# Side-chain replacements in a nanobody against a DUF6911 family protein

The nanobody covered a surface formed mainly by β-strands, with adjoining loops and part of a helix, on a DUF6911 family protein from Neisseriaceae. All structures and effects described here came from computational prediction and may not reflect real binding.

Target sequence, possibly a single domain: MKNLNFGGYGILDSNERVQFPHFINPTREIIDEIVSKTVEYNRGLIGISINPEPDIGIFQLTVEYDSGNYLPLLSMYLDDGDTDIKNWIEPKNKGKNIDIGGYFYPCEFTTKNLQVIKNLLITFIEDSNLLIHIMK

Starting binder: QVQLQESGGGLVQSGGSLRLSCAASRNIRELNIVGWYRQAPGNQRELVASIARSGYTYYVDSVKGRFTISRDIAENTVYLQMNSLNPEDTAVYYCKGDVRSIFVADDYWGKGTQVTVSS

Numbering runs sequentially along each chain, without an antibody scheme. Residues belong to the binder unless identified as the target's. Each design was built on and compared with the working design, the best one up to that point.

## Y56F/G97D/S101D

Tyr56 hydrogen-bonded to target Asn97 and packed against target Tyr105, Pro106 and Phe109. Gly97 had no consistent contact, and Ser101 grazed target Tyr9 and Leu45. Upon these replacements, the complex was predicted to form far less readily, with no reliable pose. The lost tyrosine hydroxyl or either added charge could have been responsible.

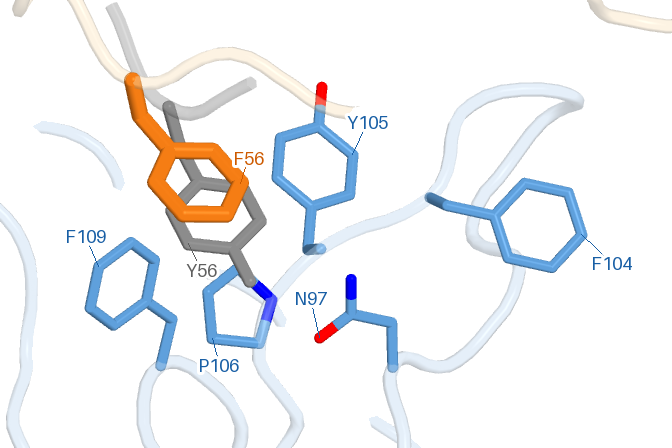
Y56F, with the old side chain in gray, the new in orange, and target Asn97, Tyr105, Pro106 and Phe109 in blue. Here and below, any dashes link polar atoms that lie close in one sampled model; the text follows the consensus of the predictions, so the two can differ.

## I102T

Ile102 lay against target Asn5, Gly7, Gly8 and Gly47, and its backbone hydrogen-bonded to target Gln19. When threonine was introduced, predicted binding weakened sharply, and the binder could not be placed reliably. Glycines leave a strand surface exposed, and the smaller, polar threonine probably covered it poorly.

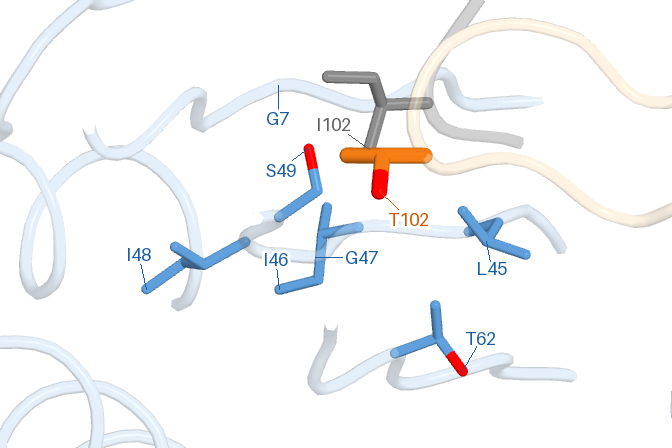
I102T near target Gly7, Leu45 and Gly47.

## I33V/S101T/A105D

Ile33 had no consistent contact, Ser101 grazed target Tyr9 and Leu45, and Ala105 packed against target Tyr9. With these replacements in place, predicted binding rose, and this became the working design.

Asp105 added a hydrogen bond to target Tyr9, while Thr101 remained marginal. Val33 and Ser50 met target Tyr103, as Val34 and Ala52 lost their contacts. Arg100 gained a salt bridge with target Glu64, and Arg29 a hydrogen bond to the target Gly81 backbone. The new polar pairings plausibly helped, but no single replacement could be credited.

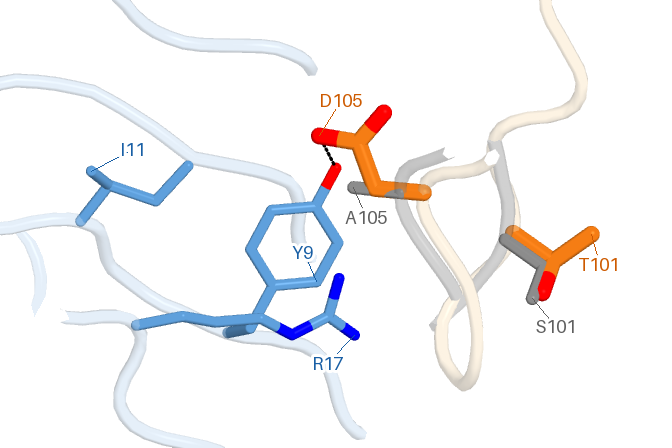
A105D and S101T near target Tyr9, Ile11 and Arg17.

## R100L

Arg100 paired with target Glu64 and rested on target Gly101, hydrogen-bonding to its backbone. Grafting R100L onto the working design greatly loosened its modelled grip, leaving no dependable pose. Leucine offers neither charge nor side-chain hydrogen-bond donors, which likely explained the loss.

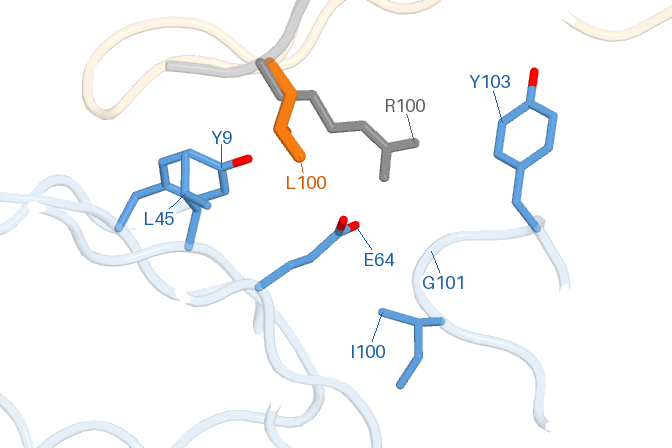
R100L near target Glu64, Gly101 and Tyr103.

## F103Y

Phe103 packed against target His22 and made a backbone hydrogen bond to target Arg17. With F103Y in place, the binder roughly matched the working design in predicted binding, and the replacement was not kept. Tyrosine preserved these contacts and added a hydrogen bond to target His22, perhaps worth little in competition with water.

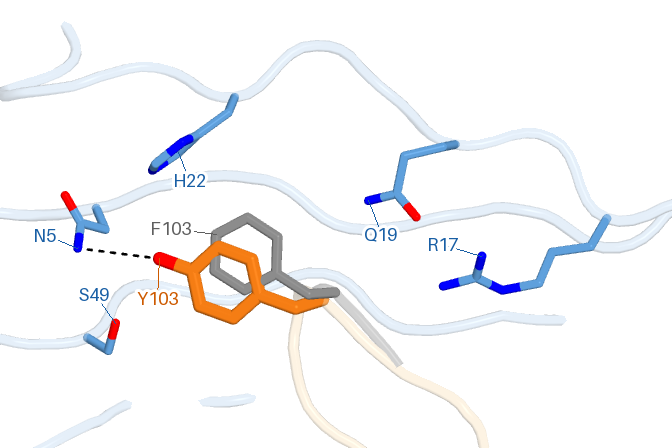
F103Y near target Arg17, Gln19 and His22.

## Y58K

Tyr58 packed against target Asn97 and Phe104. The Y58K variant was predicted to be less able to bind. Lysine found no lasting contact, Leu47 left target Phe104, and Tyr56 lost its hydrogen bond to target Asn97. The aromatic ring had probably steadied this whole patch.

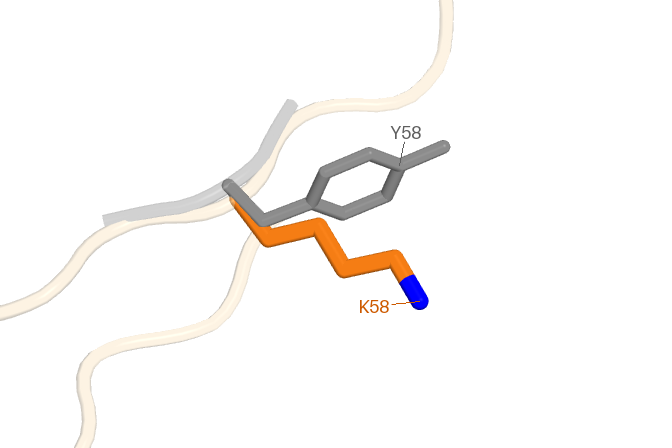
Y58K, with the old binder laid onto the new pose and no target residue close enough to draw.

## R29T/Y58M/K96E

Arg29 hydrogen-bonded to the target Gly81 backbone, Tyr58 rested on target Asn97 and Phe104, and Lys96 brushed target Tyr103. Upon these replacements, the modelled complex formed much less readily and had no credible pose. The shortened side chain, lost ring and reversed charge could each have contributed.

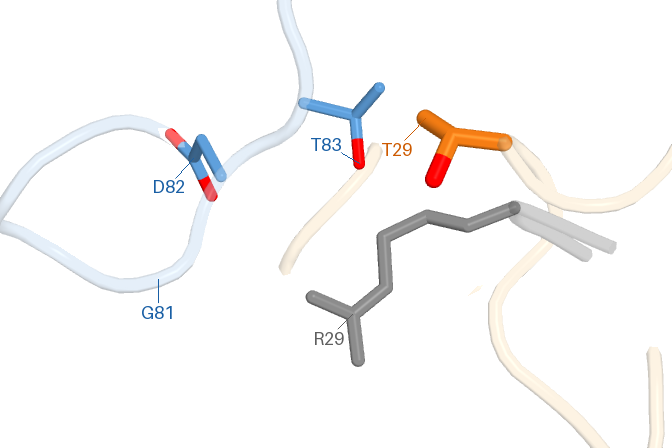
R29T near target Gly81, Asp82 and Thr83.

## S54I/Y58T/R100T

Ser54 touched target Ile85, Tyr58 lay against target Asn97 and Phe104, and Arg100 engaged target Glu64 and Gly101. When these replacements were introduced, predicted binding weakened greatly, and the pose became uncertain. Replacing Tyr58 or Arg100 alone had already been unfavorable, so the result said little about Ile54.

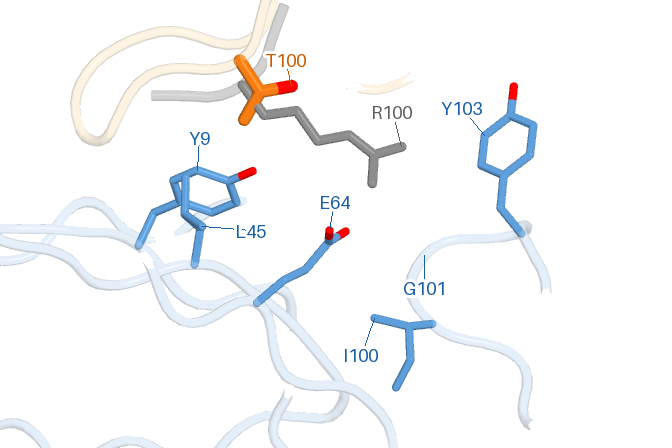
R100T near target Glu64, Gly101 and Tyr103.

## Y56N/R100G/F103W

Tyr56 contacted target Asn97, Tyr105, Pro106 and Phe109, Arg100 held target Glu64 and Gly101, and Phe103 met target Arg17 and His22. With these replacements in place, computed binding fell steeply, and no reliable pose emerged. Losing the arginine may have sufficed, although the other changes were not isolated.

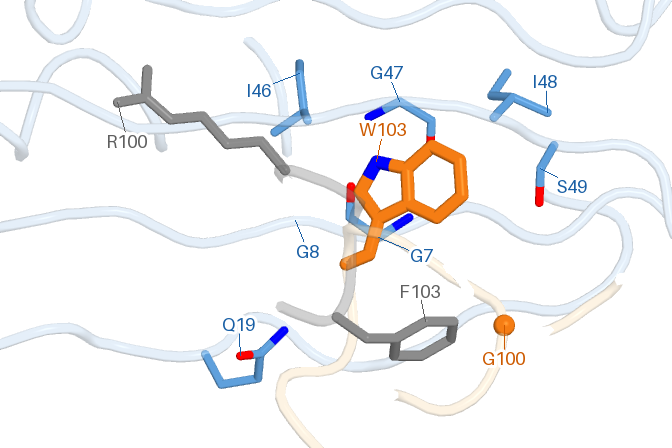
F103W and R100G, with target Gly7, Gly8, Gln19 and Gly47.

## S54T/I102L/D105N

Ser54 touched target Ile85, Ile102 covered target Asn5, Gly7 and Gly47, and Asp105 hydrogen-bonded to target Tyr9. Grafting these replacements onto the working design loosened its predicted grip.

Thr54 additionally reached target Leu73. Leu102 kept its backbone bond to target Gln19 but packed only on target Gly47, and Asn105 touched target Tyr9 without a hydrogen bond. Either loss could have outweighed the added contact.

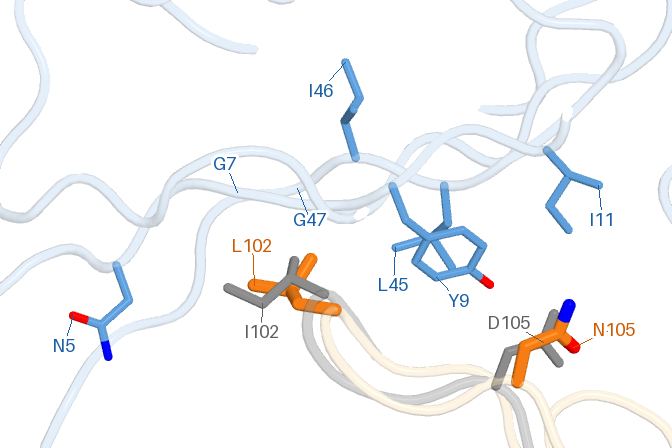
I102L and D105N near target Asn5, Gly7, Tyr9 and Gly47.

## D105P

Asp105 packed against and hydrogen-bonded to target Tyr9. With D105P in place, the binder was predicted to underperform the working design by a wide margin, and it lacked a dependable pose. Because alanine and asparagine had both allowed a pose, proline probably distorted the CDR3 backbone besides removing the hydrogen bond.

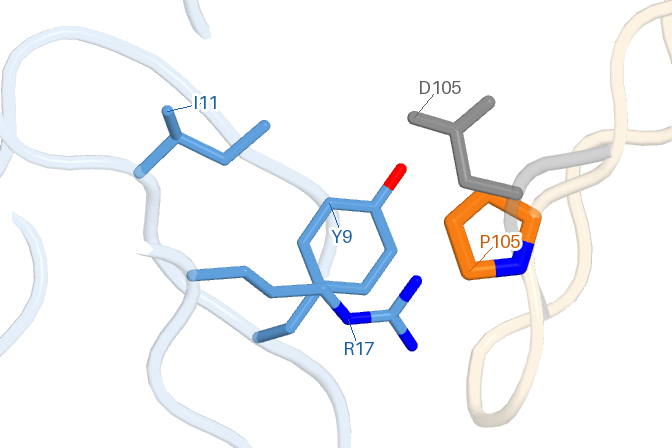
D105P near target Tyr9, Ile11 and Arg17.

## D98Y

Asp98 lay against target Tyr103 and hydrogen-bonded to it. The D98Y variant was expected to be far less able to bind, and its placement was unresolved. A bulky ring probably crowded a site suited to a compact hydrogen-bond acceptor.

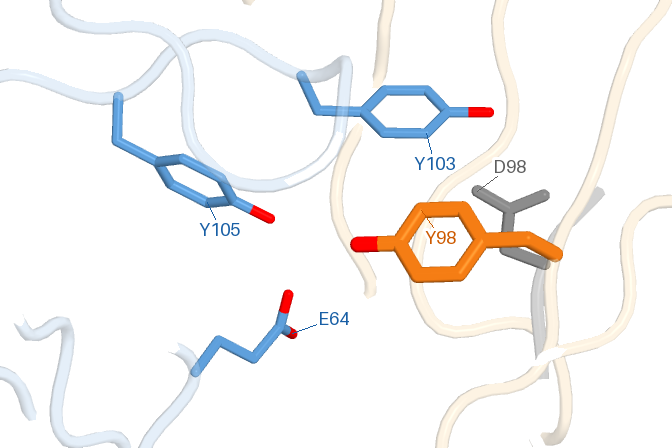
D98Y near target Glu64, Tyr103 and Tyr105.

## K96Q

Lys96 made only glancing contact with target Tyr103. Upon K96Q, the complex was predicted to form less readily. Yet Gln96 hydrogen-bonded to target Tyr103, Arg100 packed against that ring, and Ile102 regained target Gly8. These contacts did not explain the decline, though the lost positive charge may have mattered.

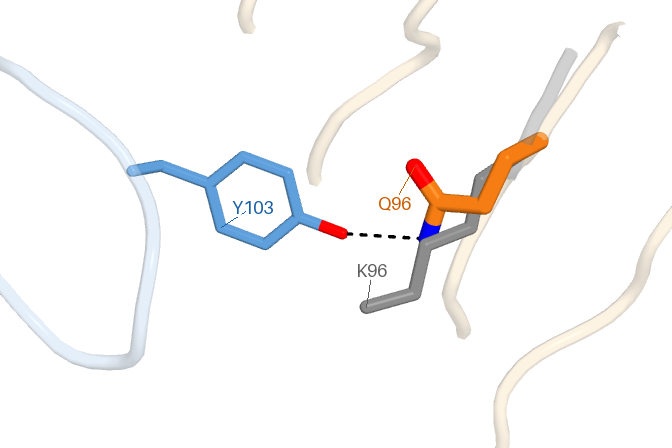
K96Q beside target Tyr103.

## R53L

Arg53 packed against target Ile85. When leucine was introduced, predicted binding improved greatly, and this became the working design. Leu53 kept the same contact, while Arg100 came near the like-charged target Arg43, so the contacts alone did not explain the gain. Removing a long, charged side chain from a hydrophobic surface was a plausible cause.

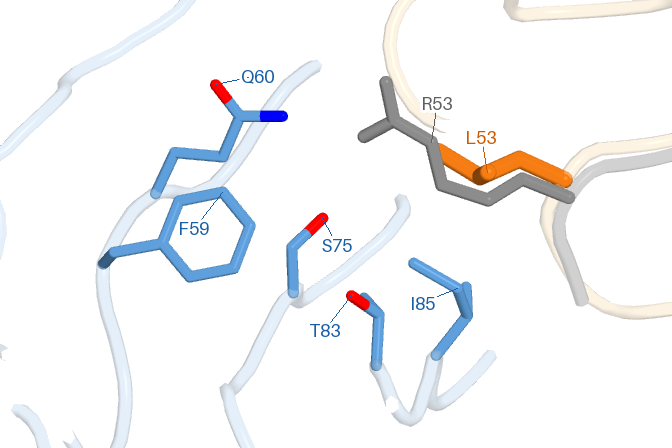
R53L near target Phe59, Thr83 and Ile85.

## S54F

Ser54 touched only target Ile85. With S54F in place, predicted binding rose, and the replacement was carried forward. Phe54 reached target Leu73, Ile85, Asn87, Tyr105 and Phe109, apparently filling a largely hydrophobic recess that serine had left open. Arg29 no longer packed on target Asp82, nor Ile102 on target Asn5.

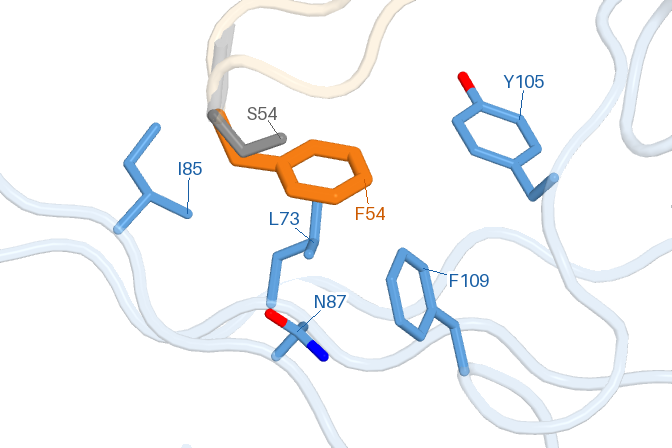
S54F among target Leu73, Ile85, Asn87, Tyr105 and Phe109.

## T57K

Thr57 had no persistent contact with the target. Grafting T57K onto the working design left its modelled grip about the same, and it was not retained. Lysine also found no partner, probably because this position faced away from the interface.

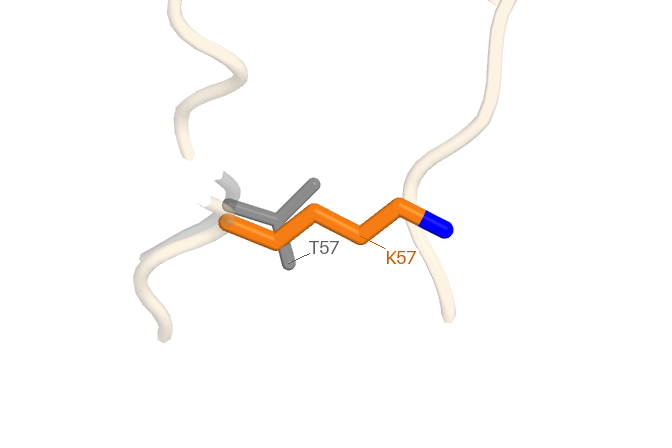
T57K, with no target residue close enough to draw.

## L53S/F103S/V104I

Leu53 packed against target Ile85, Phe103 met target Arg17 and His22, and Val104 skimmed target Tyr9 and Arg17. With these replacements in place, the binder approximately matched the working design in predicted binding and did not replace it.

Ser53 only grazed target Leu73 and Ile85, and Ile104 stayed marginal. Ser103 lost target His22 but kept the backbone bond to target Arg17, while Tyr56 lost its hydrogen bond. Barring compensation among the replacements, the ring at 103 was dispensable, and the earlier gain at 53 owed more to removing arginine than to adding leucine.

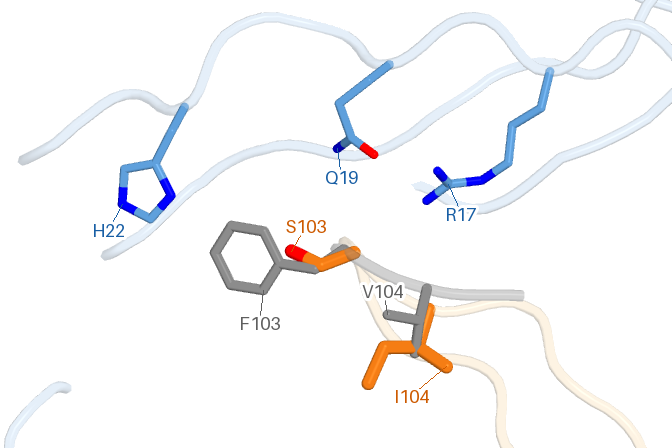
F103S and V104I near target Arg17, Gln19 and His22.

## The final design

The best design carried I33V/R53L/S54F/S101T/A105D and was predicted to bind far better than the starting nanobody, with a confidently modelled interface. That interface also included salt bridges from Arg29 to target Asp82 and from Asp105 to target Arg43, and a hydrogen bond from framework Tyr37 to target Tyr103.

Final binder: QVQLQESGGGLVQSGGSLRLSCAASRNIRELNVVGWYRQAPGNQRELVASIALFGYTYYVDSVKGRFTISRDIAENTVYLQMNSLNPEDTAVYYCKGDVRTIFVDDDYWGKGTQVTVSS

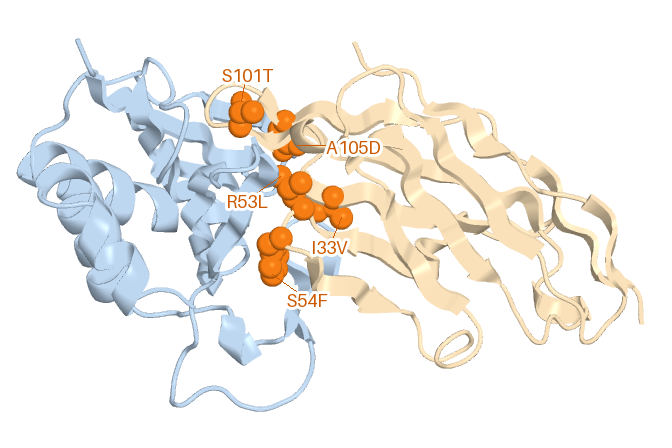
The final complex, with the target in pale blue, the binder in pale orange and side chains differing from the start as orange spheres.

## What the predictions favor

In CDR2, the predictions favor an uncharged residue at 53 beside target Ile85, phenylalanine at 54 in the recess between target Leu73 and Phe109, and an aromatic ring at 58 against target Phe104. Tyr56 contacts this surface broadly, though it was never replaced alone.

In CDR3, they favor a compact acceptor such as Asp98 for target Tyr103, Arg100 for target Glu64, and a hydrophobic Ile102 over the target's strand glycines. Lys96 is preferred despite its slight contact. Asp105 suits target Tyr9 and Arg43, although its benefit was not isolated. Positions 57, 103 and 104 appear more tolerant.

The predictions argue against arginine at 53, lysine at 58, bulk at 98, loss of Arg100, a small polar residue at 102 and proline at 105. An extra hydrogen bond, as at 96 or 103, does not by itself improve predicted binding to this target.